# Reading mutations in a minibinder for a GNAT acetyltransferase

The starting design is a helical minibinder of 77 residues. Its third and fourth helices, and the loop between them, rest against the target, an acetyltransferase (GNAT) family protein from Hyphomicrobiales.

Starting design: MPKLTVEEVIALVRKRLAKEPEIAQEIIDILREIDKLGDEFGKKFIQIIGEALQKGILNPEIVKRFAEQVLDKVKKK

Target: MDHHDLNLRPFRFEEIETLRSIEKSARLRYAGWDGLEMVVDAPSIAAERFLSGETVVAEIDGKCVGYVLMQPLDGLMYIASIMVAADFSGSGVGAAFLDVVKSRARDLKLSGVMLTTFRAPRWNGPWFRKYGFEPMPEERIGPCLRAILDRHATVLDMSKRETLWVEWH

Backbone model:
């Protein structure tokens, strides 16, 4: 897959509604996934979430096609949200985001990257595992990530979720 | 959820960033400039800041950077 003019840059706050629209559009793929149809109608990511961490956007031909929101937690970089517009799914934009997240984590002297995701859809857990992410051991889950998981448990079926990470030395 | 006045948002900034008074004051000064211009995008930004502070969702350096961006944008109108 070839991306002429893929540009990764910092998020500009004036783009917040564009990013929320990308997130909503990306969730449409769940309409066809048994047991996760409710994700389609979930509220868009709250605007204030983008004040919690660093957001990088992907542009192709001047158009925003995706974003990744990341924040340092527990000595690791947490991917709080990573979205690619449906029309650009499978185009290497997600992989470019993982490279940026890892690079930023190393710049901040963090020991790895962590996230939570749906276990089954091919664009969720299987995709991250393809890129070297592995199940995060329960004993390695720190207090900030634990608080996030506890909050998710109030609104998600946690049997359908997994916590993944990659650690370096 | 009732809208917050700029002074209510400023009070939340002082409260949540009490241990970082220098960056808190920088943010406050910018929010006051944004509010004075009366622009609808600036008003929306101030509300988003207030919502983040009420939820304990805040990275001060990121908030300052966005406040500067918003001020620059609304000044150009």
């Amino acid at each position: 897959m070839d991306h002429h003019d893929l540009n990764l840059r910092p998020f500009r706050f004036e783009e917040i509604e564009t990013l929320r629209s990308i997130e909503k559009s990306a969730r449409l793929r769940y309409a066809g996934w048994d047991g996760l149809e409710m994700v389609v109608d979930a509220p868009s990511i709250a605007a204030e979430r983008f004040l919690s961490g660093e957001t990088v956007v992907a542009e192709i031909d001047g158009k925003c096609v995706g974003y990744v929101l990341m924040q340092p937690l527990d000595g690791l970089m947490y991917i709080a949200s990573i979205m690619v517009a449906a029309d650009f799914s499978g185009s290497g934009v997600g992989a470019a985001f993982l490279d940026v997240v890892k690079s930023r984590a190393r710049d901040l002297k963090l020991s790895g990257v962590m996230l939570t995701t749906f276990r089954a859809p091919r664009w969720n857990g299987p995709w991250f595992r393809k890129y070297g992410f592995e199940p995060m051991p329960e004993e390695r889950i720190g207090p900030c990530l634990r608080a996030i998981l506890d909050r998710h448990a109030t609104v998600l079926d946690m049997s359908k979720r997994e916590t993944l990470w990659v650690e370096w030395h | 959820m009732p809208k917050l006045t700029v002074e209510e948002v400023i009070a939340l900034v002082r409260k949540r960033l009490a241990k970082e008074p220098e960056i808190a004051q920088e943010i406050i000064d910018i929010l006051r400039e944004i509010d004075k211009l009366g622009d609808e995008f600036g008003k929306k930004f101030i509300q988003i800041i207030g919502e983040a502070l009420q939820k304990g969702i805040l990275n001060p350096e990121i908030v300052k950077r966005f406040a500067e961006q918003v001020l620059d944008k609304v000044k150009k109108k």

All structures and binding effects here are computed, not measured.

The binder's Phe41, Phe45, Ile48 and Phe66 gather around target Phe13, while its Ile49, Ile62, Val63 and Phe66 meet target Leu51. Binder Lys44, Lys55 and Lys73 form salt bridges with target Glu17, Glu48 and Glu14, respectively. Each design below mutates the template, meaning the best binder so far, and is compared with it. The starting design is the first template.

## 1. Ile62→Phe + Phe66→Val

Problem: What does Ile62→Phe + Phe66→Val do in helix 4?

Solution: Predicted affinity decreases sharply. Phe66 touches target Phe11, Phe13 and Leu51, whereas valine reaches only Phe13. Phe62 keeps isoleucine's contacts with target Leu51 and Gly53 and adds Phe11 and Glu54, but binder Val63 loses target Leu51. The relocated ring seems a poor substitute for the original packing, though neither mutation is tested alone.

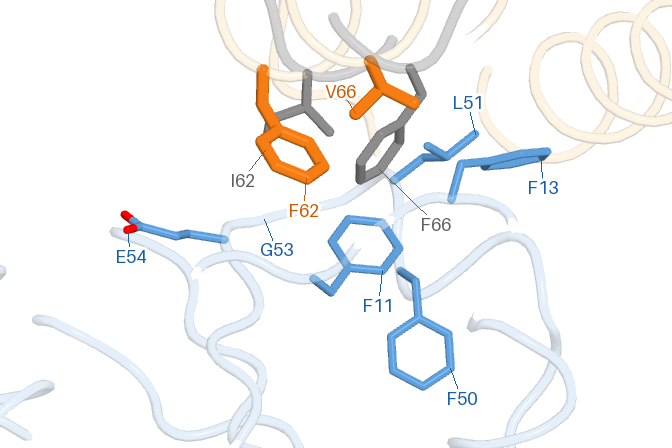
Ile62→Phe + Phe66→Val, with old side chains gray, new ones orange, and target residues including Phe11, Phe13 and Leu51 blue. In every panel, a dashed line is a polar contact in that particular model; the text counts only contacts that most of the models share.

## 2. Phe45→Ala

Problem: How does Phe45→Ala in helix 3 affect binding?

Solution: Predicted affinity is about the same, and the template stays. Alanine gives up the ring's contact with target Phe13, and binder Ile48 loses that residue too. Binder Ile48 and Ile57 both gain contact with target Leu51, which may compensate.

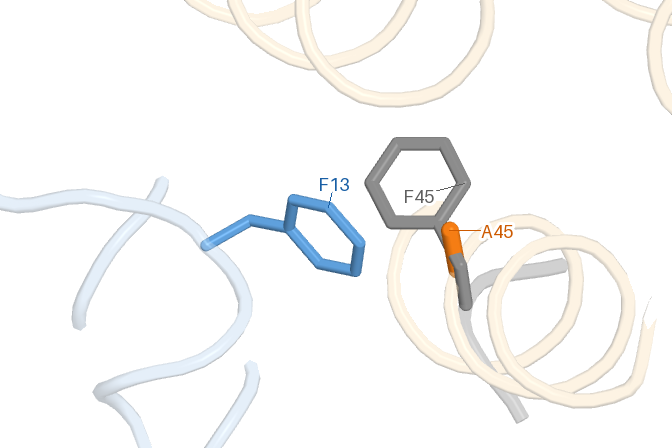
Phe45→Ala beside target Phe13.

## 3. Lys73→Ile

Problem: What follows from Lys73→Ile in helix 4?

Solution: The mutation is computed to be neutral and is not kept. Isoleucine lies against target Glu14 as lysine does, but cannot form the salt bridge. That ion pair probably contributes little, as is common where water competes for charges.

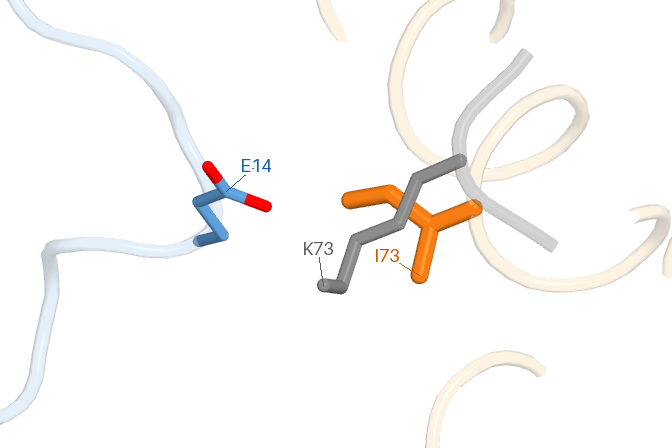
Lys73→Ile beside target Glu14.

## 4. Leu58→Tyr

Problem: How does Leu58→Tyr fare in the loop between helices 3 and 4?

Solution: This design is expected to be a much stronger binder and becomes the template. Leucine only grazes target Leu51, and tyrosine only grazes Leu51 and Ser52, so the contacts do not explain the gain. A more polar side chain may suit this peripheral position better than leucine does.

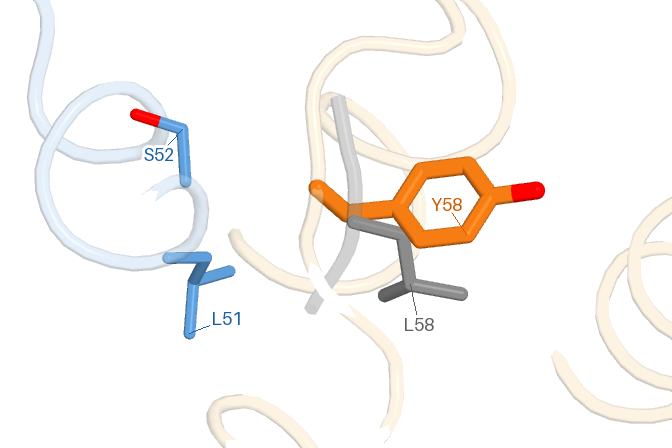
Leu58→Tyr near target Leu51 and Ser52.

## 5. Ile62→Phe + Phe66→Val

Problem: With Tyr58 in the binder, what does Ile62→Phe + Phe66→Val do?

Solution: The pair is predicted to destabilize the complex greatly. Val66 reaches target Phe11, Phe13 and Leu51 this time, though with less surface to offer than a ring. Phe62 meets target Gly53 and Glu54, and both it and binder Val63 lose target Leu51. Poorer cover of this nonpolar patch is a plausible cause.

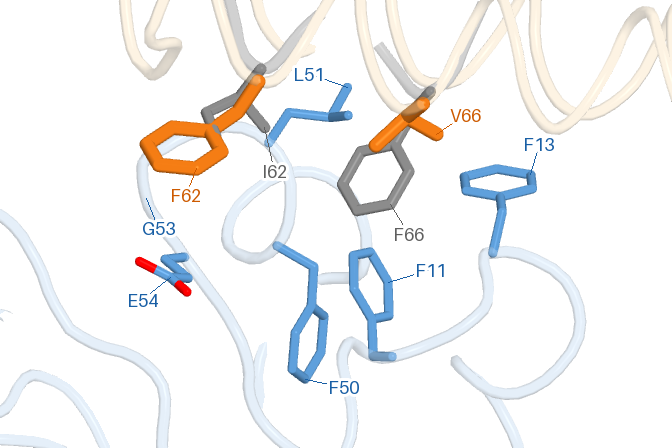
Ile62→Phe + Phe66→Val among target Phe11, Phe13, Leu51, Gly53 and Glu54.

## 6. Ile49→Val + Glu51→Gln

Problem: What is the effect of Ile49→Val + Glu51→Gln in helix 3?

Solution: Predicted affinity increases, and both mutations join Tyr58 in the template. Binder Glu51 holds a negative charge close to target Glu48, whereas neutral glutamine rests against it. The shorter Val49 mostly withdraws from target Leu51, which binder Ile48 now reaches. Relief of charge repulsion is a reasonable explanation, but the two contributions cannot be separated.

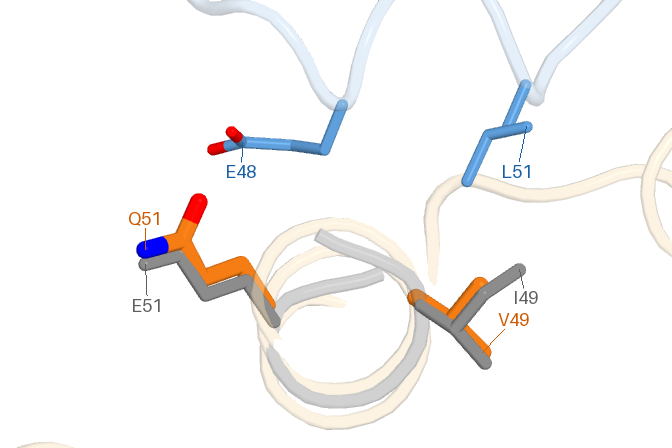
Ile49→Val + Glu51→Gln with target Glu48 and Leu51.

## 7. Phe45→Arg

Problem: How does helix 3 respond to Phe45→Arg?

Solution: The mutation is predicted to impair binding. Arginine finds no lasting partner in place of target Phe13, and binder Phe41, Ile48 and Phe66 lose target Glu14, Phe13 and Phe11, respectively. Since alanine is tolerated here in an earlier template, the cost probably comes from placing a long, charged side chain beside a nonpolar cluster.

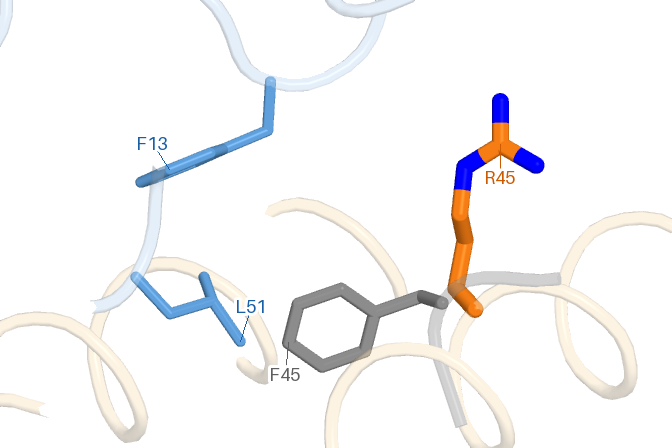
Phe45→Arg near target Phe13 and Leu51.

## 8. Val70→Phe

Problem: What happens with Val70→Phe in helix 4?

Solution: It is computed to be highly unfavorable. In the template, Val70 sits against target Phe13, but the larger phenylalanine makes no stable target contact. Binder Phe41 also loses target Phe13 and Glu14, and binder Lys73 no longer lies along Glu14. The ring likely does not fit and displaces its neighbors.

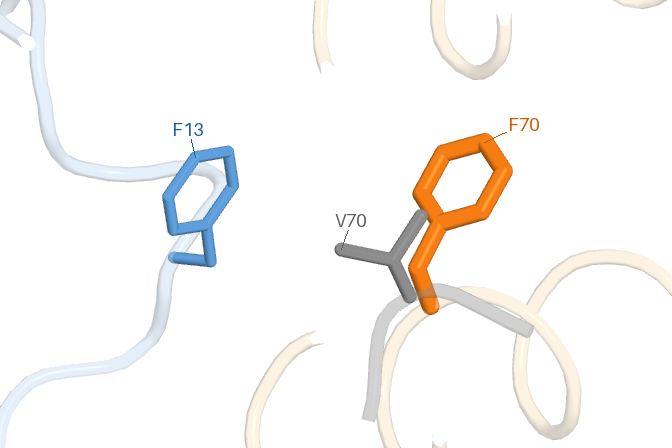
Val70→Phe beside target Phe13.

## 9. Ala52→Asn + Ile57→Glu

Problem: What does Ala52→Asn + Ile57→Glu do to helix 3 and the following loop?

Solution: The result is expected to be a far weaker binder. Ala52 lies against target Glu48 and Leu51, and Ile57 against Glu48 and Arg49. Asn52 keeps Leu51 and hydrogen-bonds to target Ser52 and the Glu48 backbone, while Glu57 bonds through its backbone to Ser52 and pairs with target Arg151. However, the backbone hydrogen bond between binder Asn59 and target Leu51 disappears. The new polar contacts apparently cannot repay that loss and the lost packing.

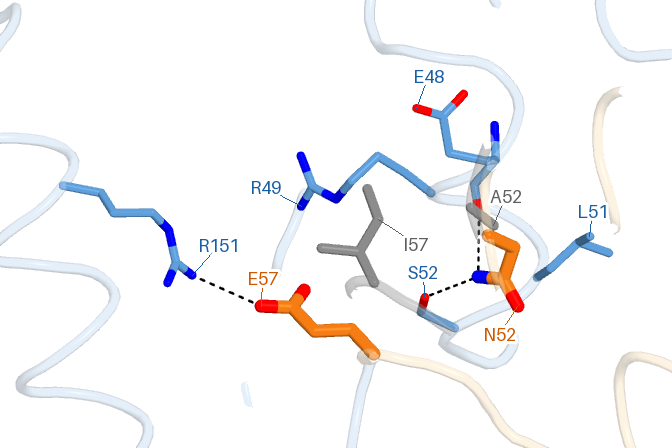
Ala52→Asn + Ile57→Glu with target Glu48, Arg49, Leu51, Ser52 and Arg151.

## 10. Leu37→Arg + Lys73→Ile

Problem: How does Leu37→Arg + Lys73→Ile compare with the template?

Solution: Predicted affinity hardly moves, so neither mutation is kept. Position 37, in helix 2, has no persistent target contact with either side chain. Ile73 again touches target Glu14 without a salt bridge, supporting the idea that this bridge is dispensable.

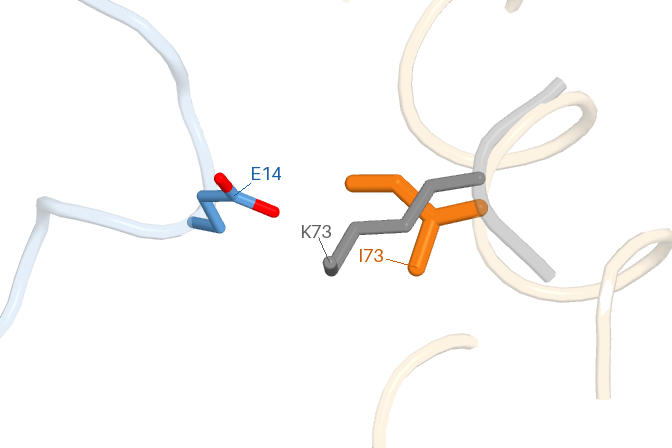
Lys73→Ile next to target Glu14.

## 11. Asn59→Asp + Phe66→Ile

Problem: What comes of Asn59→Asp + Phe66→Ile, in the loop and helix 4?

Solution: The design is expected to bind about as well as the template, which stays. Asp59 preserves the backbone bond to target Leu51 and adds contact with Ser52. Ile66 still meets target Phe11, Phe13 and Leu51, suggesting that a sizeable aliphatic side chain can replace the ring, at least alongside Asp59.

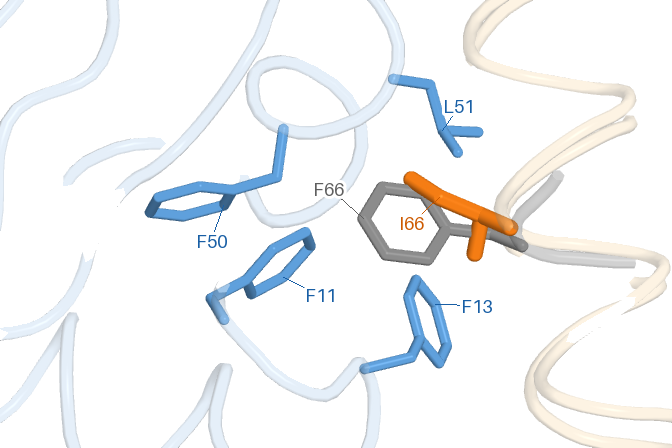
Phe66→Ile among target Phe11, Phe13, Phe50 and Leu51.

## 12. Tyr58→Trp + Gln69→Arg

Problem: How does Tyr58→Trp + Gln69→Arg affect the complex?

Solution: The pair is predicted to destabilize it severely. Tryptophan, like tyrosine, merely brushes target Leu51 and Ser52. In helix 4, Arg69 trades glutamine's hydrogen bond to the target Phe13 backbone for a glancing contact with Phe11, and binder Val70 loses Phe13 too. This points toward position 69, although tryptophan may share the cost.

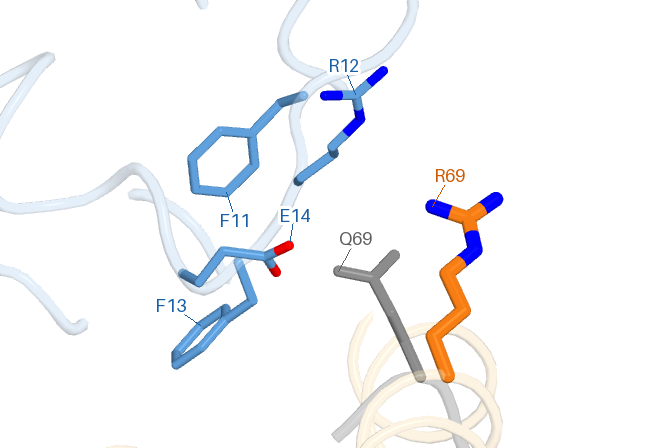
Gln69→Arg beside target Phe11, Arg12, Phe13 and Glu14.

## 13. Tyr58→Glu

Problem: What does Tyr58→Glu do in the loop?

Solution: It is computed to be roughly neutral, and Tyr58 remains. Glutamate loses tyrosine's light contacts with target Leu51 and Ser52, while binder Ile57 picks up both. Binder Asn59 swaps its backbone-to-backbone bond for another hydrogen bond to the Leu51 backbone. The gain in design 4 may therefore owe more to removing leucine than to adding a ring.

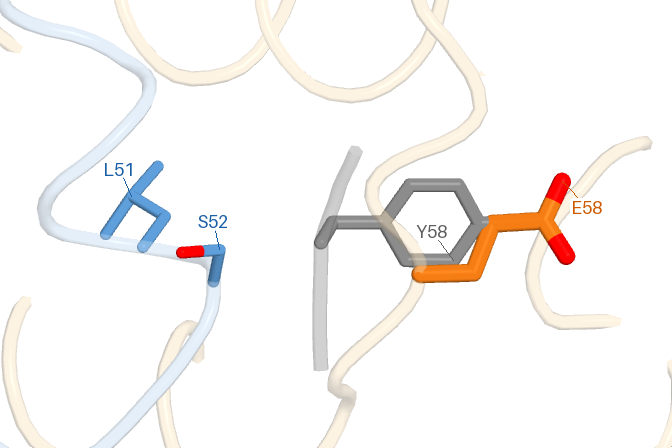
Tyr58→Glu near target Leu51 and Ser52.

## 14. Ala52→Asn + Tyr58→Leu

Problem: What results from Ala52→Asn + Tyr58→Leu?

Solution: Predicted affinity decreases steeply. Asn52 again replaces alanine's packing against target Glu48 with hydrogen bonds to its backbone and to Ser52, while Leu58 has no lasting target contact. Binder Asn59 loses its backbone bond to target Leu51 in both Asn52 designs, so asparagine may distort the loop. Yet this design also reverses the mutation of design 4, which alone might explain the drop.

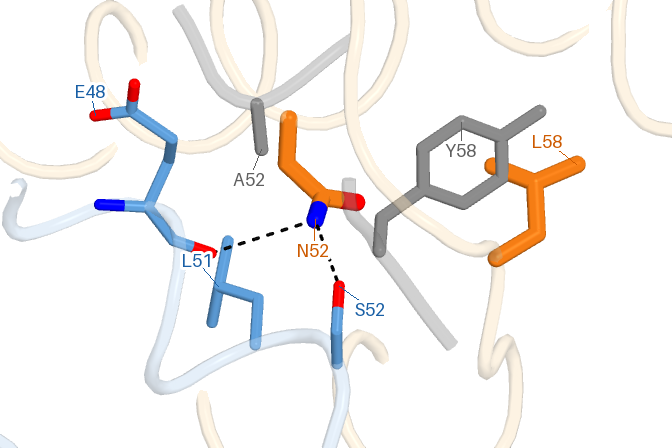
Ala52→Asn + Tyr58→Leu with target Glu48, Leu51 and Ser52.

## 15. Phe45→Glu + Ile48→Val

Problem: How does Phe45→Glu + Ile48→Val fare in helix 3?

Solution: The combination is computed to be unfavorable. Glu45 loses the ring's contact with target Phe13. Val48 keeps target Glu48 and Leu51 but no longer reaches Phe13 or Ala47. Uncovering Phe13 and adding a charge nearby could both contribute.

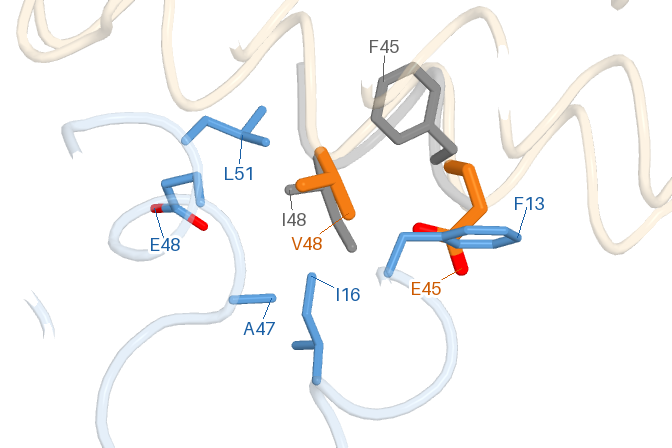
Phe45→Glu + Ile48→Val with target Phe13, Ala47, Glu48 and Leu51.

## 16. Lys44→Arg + Ile48→Leu

Problem: What is the effect of Lys44→Arg + Ile48→Leu, also in helix 3?

Solution: This design is expected to be a weaker binder. Arg44 keeps the positive charge but not lysine's salt bridge to target Glu17. Leu48 holds target Phe13 and Ala47 while releasing Glu48 and Leu51. Both swaps conserve chemical character, so shape seems to matter at one or both positions.

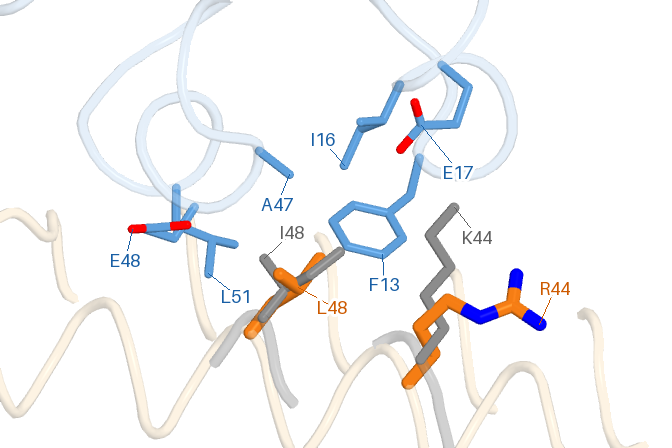
Lys44→Arg + Ile48→Leu with target Phe13, Glu17, Ala47, Glu48 and Leu51.

## 17. Val63→Met + Gln69→His

Problem: What does Val63→Met + Gln69→His do in helix 4?

Solution: The pair is predicted to impair binding. Met63, like the template's valine, only skims target Leu51, and binder Ile48 loses that residue. His69 hydrogen-bonds to target Glu14 instead of the Phe13 backbone. As in design 12, losing glutamine's bond is a plausible but unisolated cause.

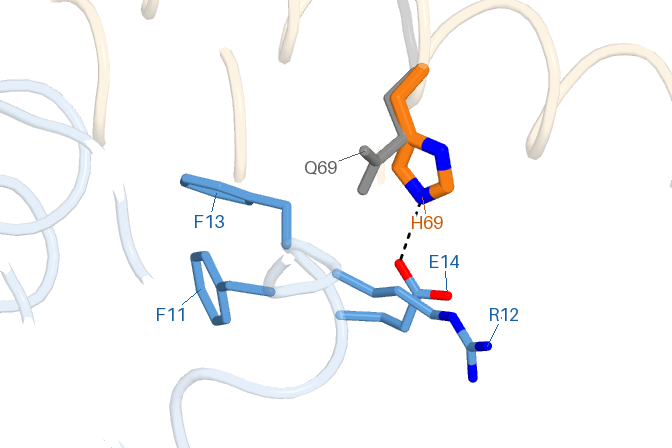
Gln69→His beside target Phe11, Arg12, Phe13 and Glu14.

## What the predictions favor

The best overall is design 6, which carries Ile49→Val + Glu51→Gln + Leu58→Tyr and is expected to be a much stronger binder than the starting design.

Final design: MPKLTVEEVIALVRKRLAKEPEIAQEIIDILREIDKLGDEFGKKFIQIVGQALQKGIYNPEIVKRFAEQVLDKVKKK

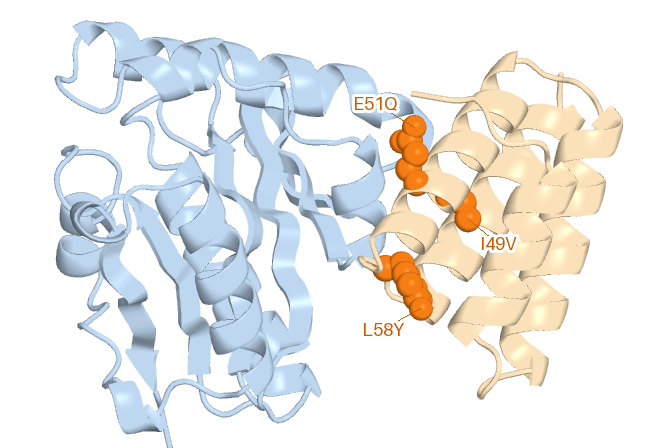
The final complex, with the target pale blue, the binder pale orange, and side chains that differ from the start as orange spheres.

The predictions favor a binder that covers target Phe11, Phe13 and Leu51 with closely fitting nonpolar side chains. Binder Phe41, Ile48, Ile62, Phe66 and Val70 carry this packing. Position 70 appears to need a compact residue, while paired mutations suggest isoleucine at 48 and 62 and phenylalanine or isoleucine at 66.

Around that core, the favored designs keep hydrogen bonds from binder positions 59 and 69 to the backbones of target Leu51 and Phe13. The best also has a small alanine at 52, neutral glutamine at 51, and Lys44 and Lys55 paired with target Glu17 and Glu48. Binder position 58 accepts tyrosine or glutamate, and the charge at 73 appears optional.

The predictions argue against leucine at 58, a bulky ring at 70, a charge at 45, and new polar contacts near the loop that come at the expense of existing packing and backbone hydrogen bonds.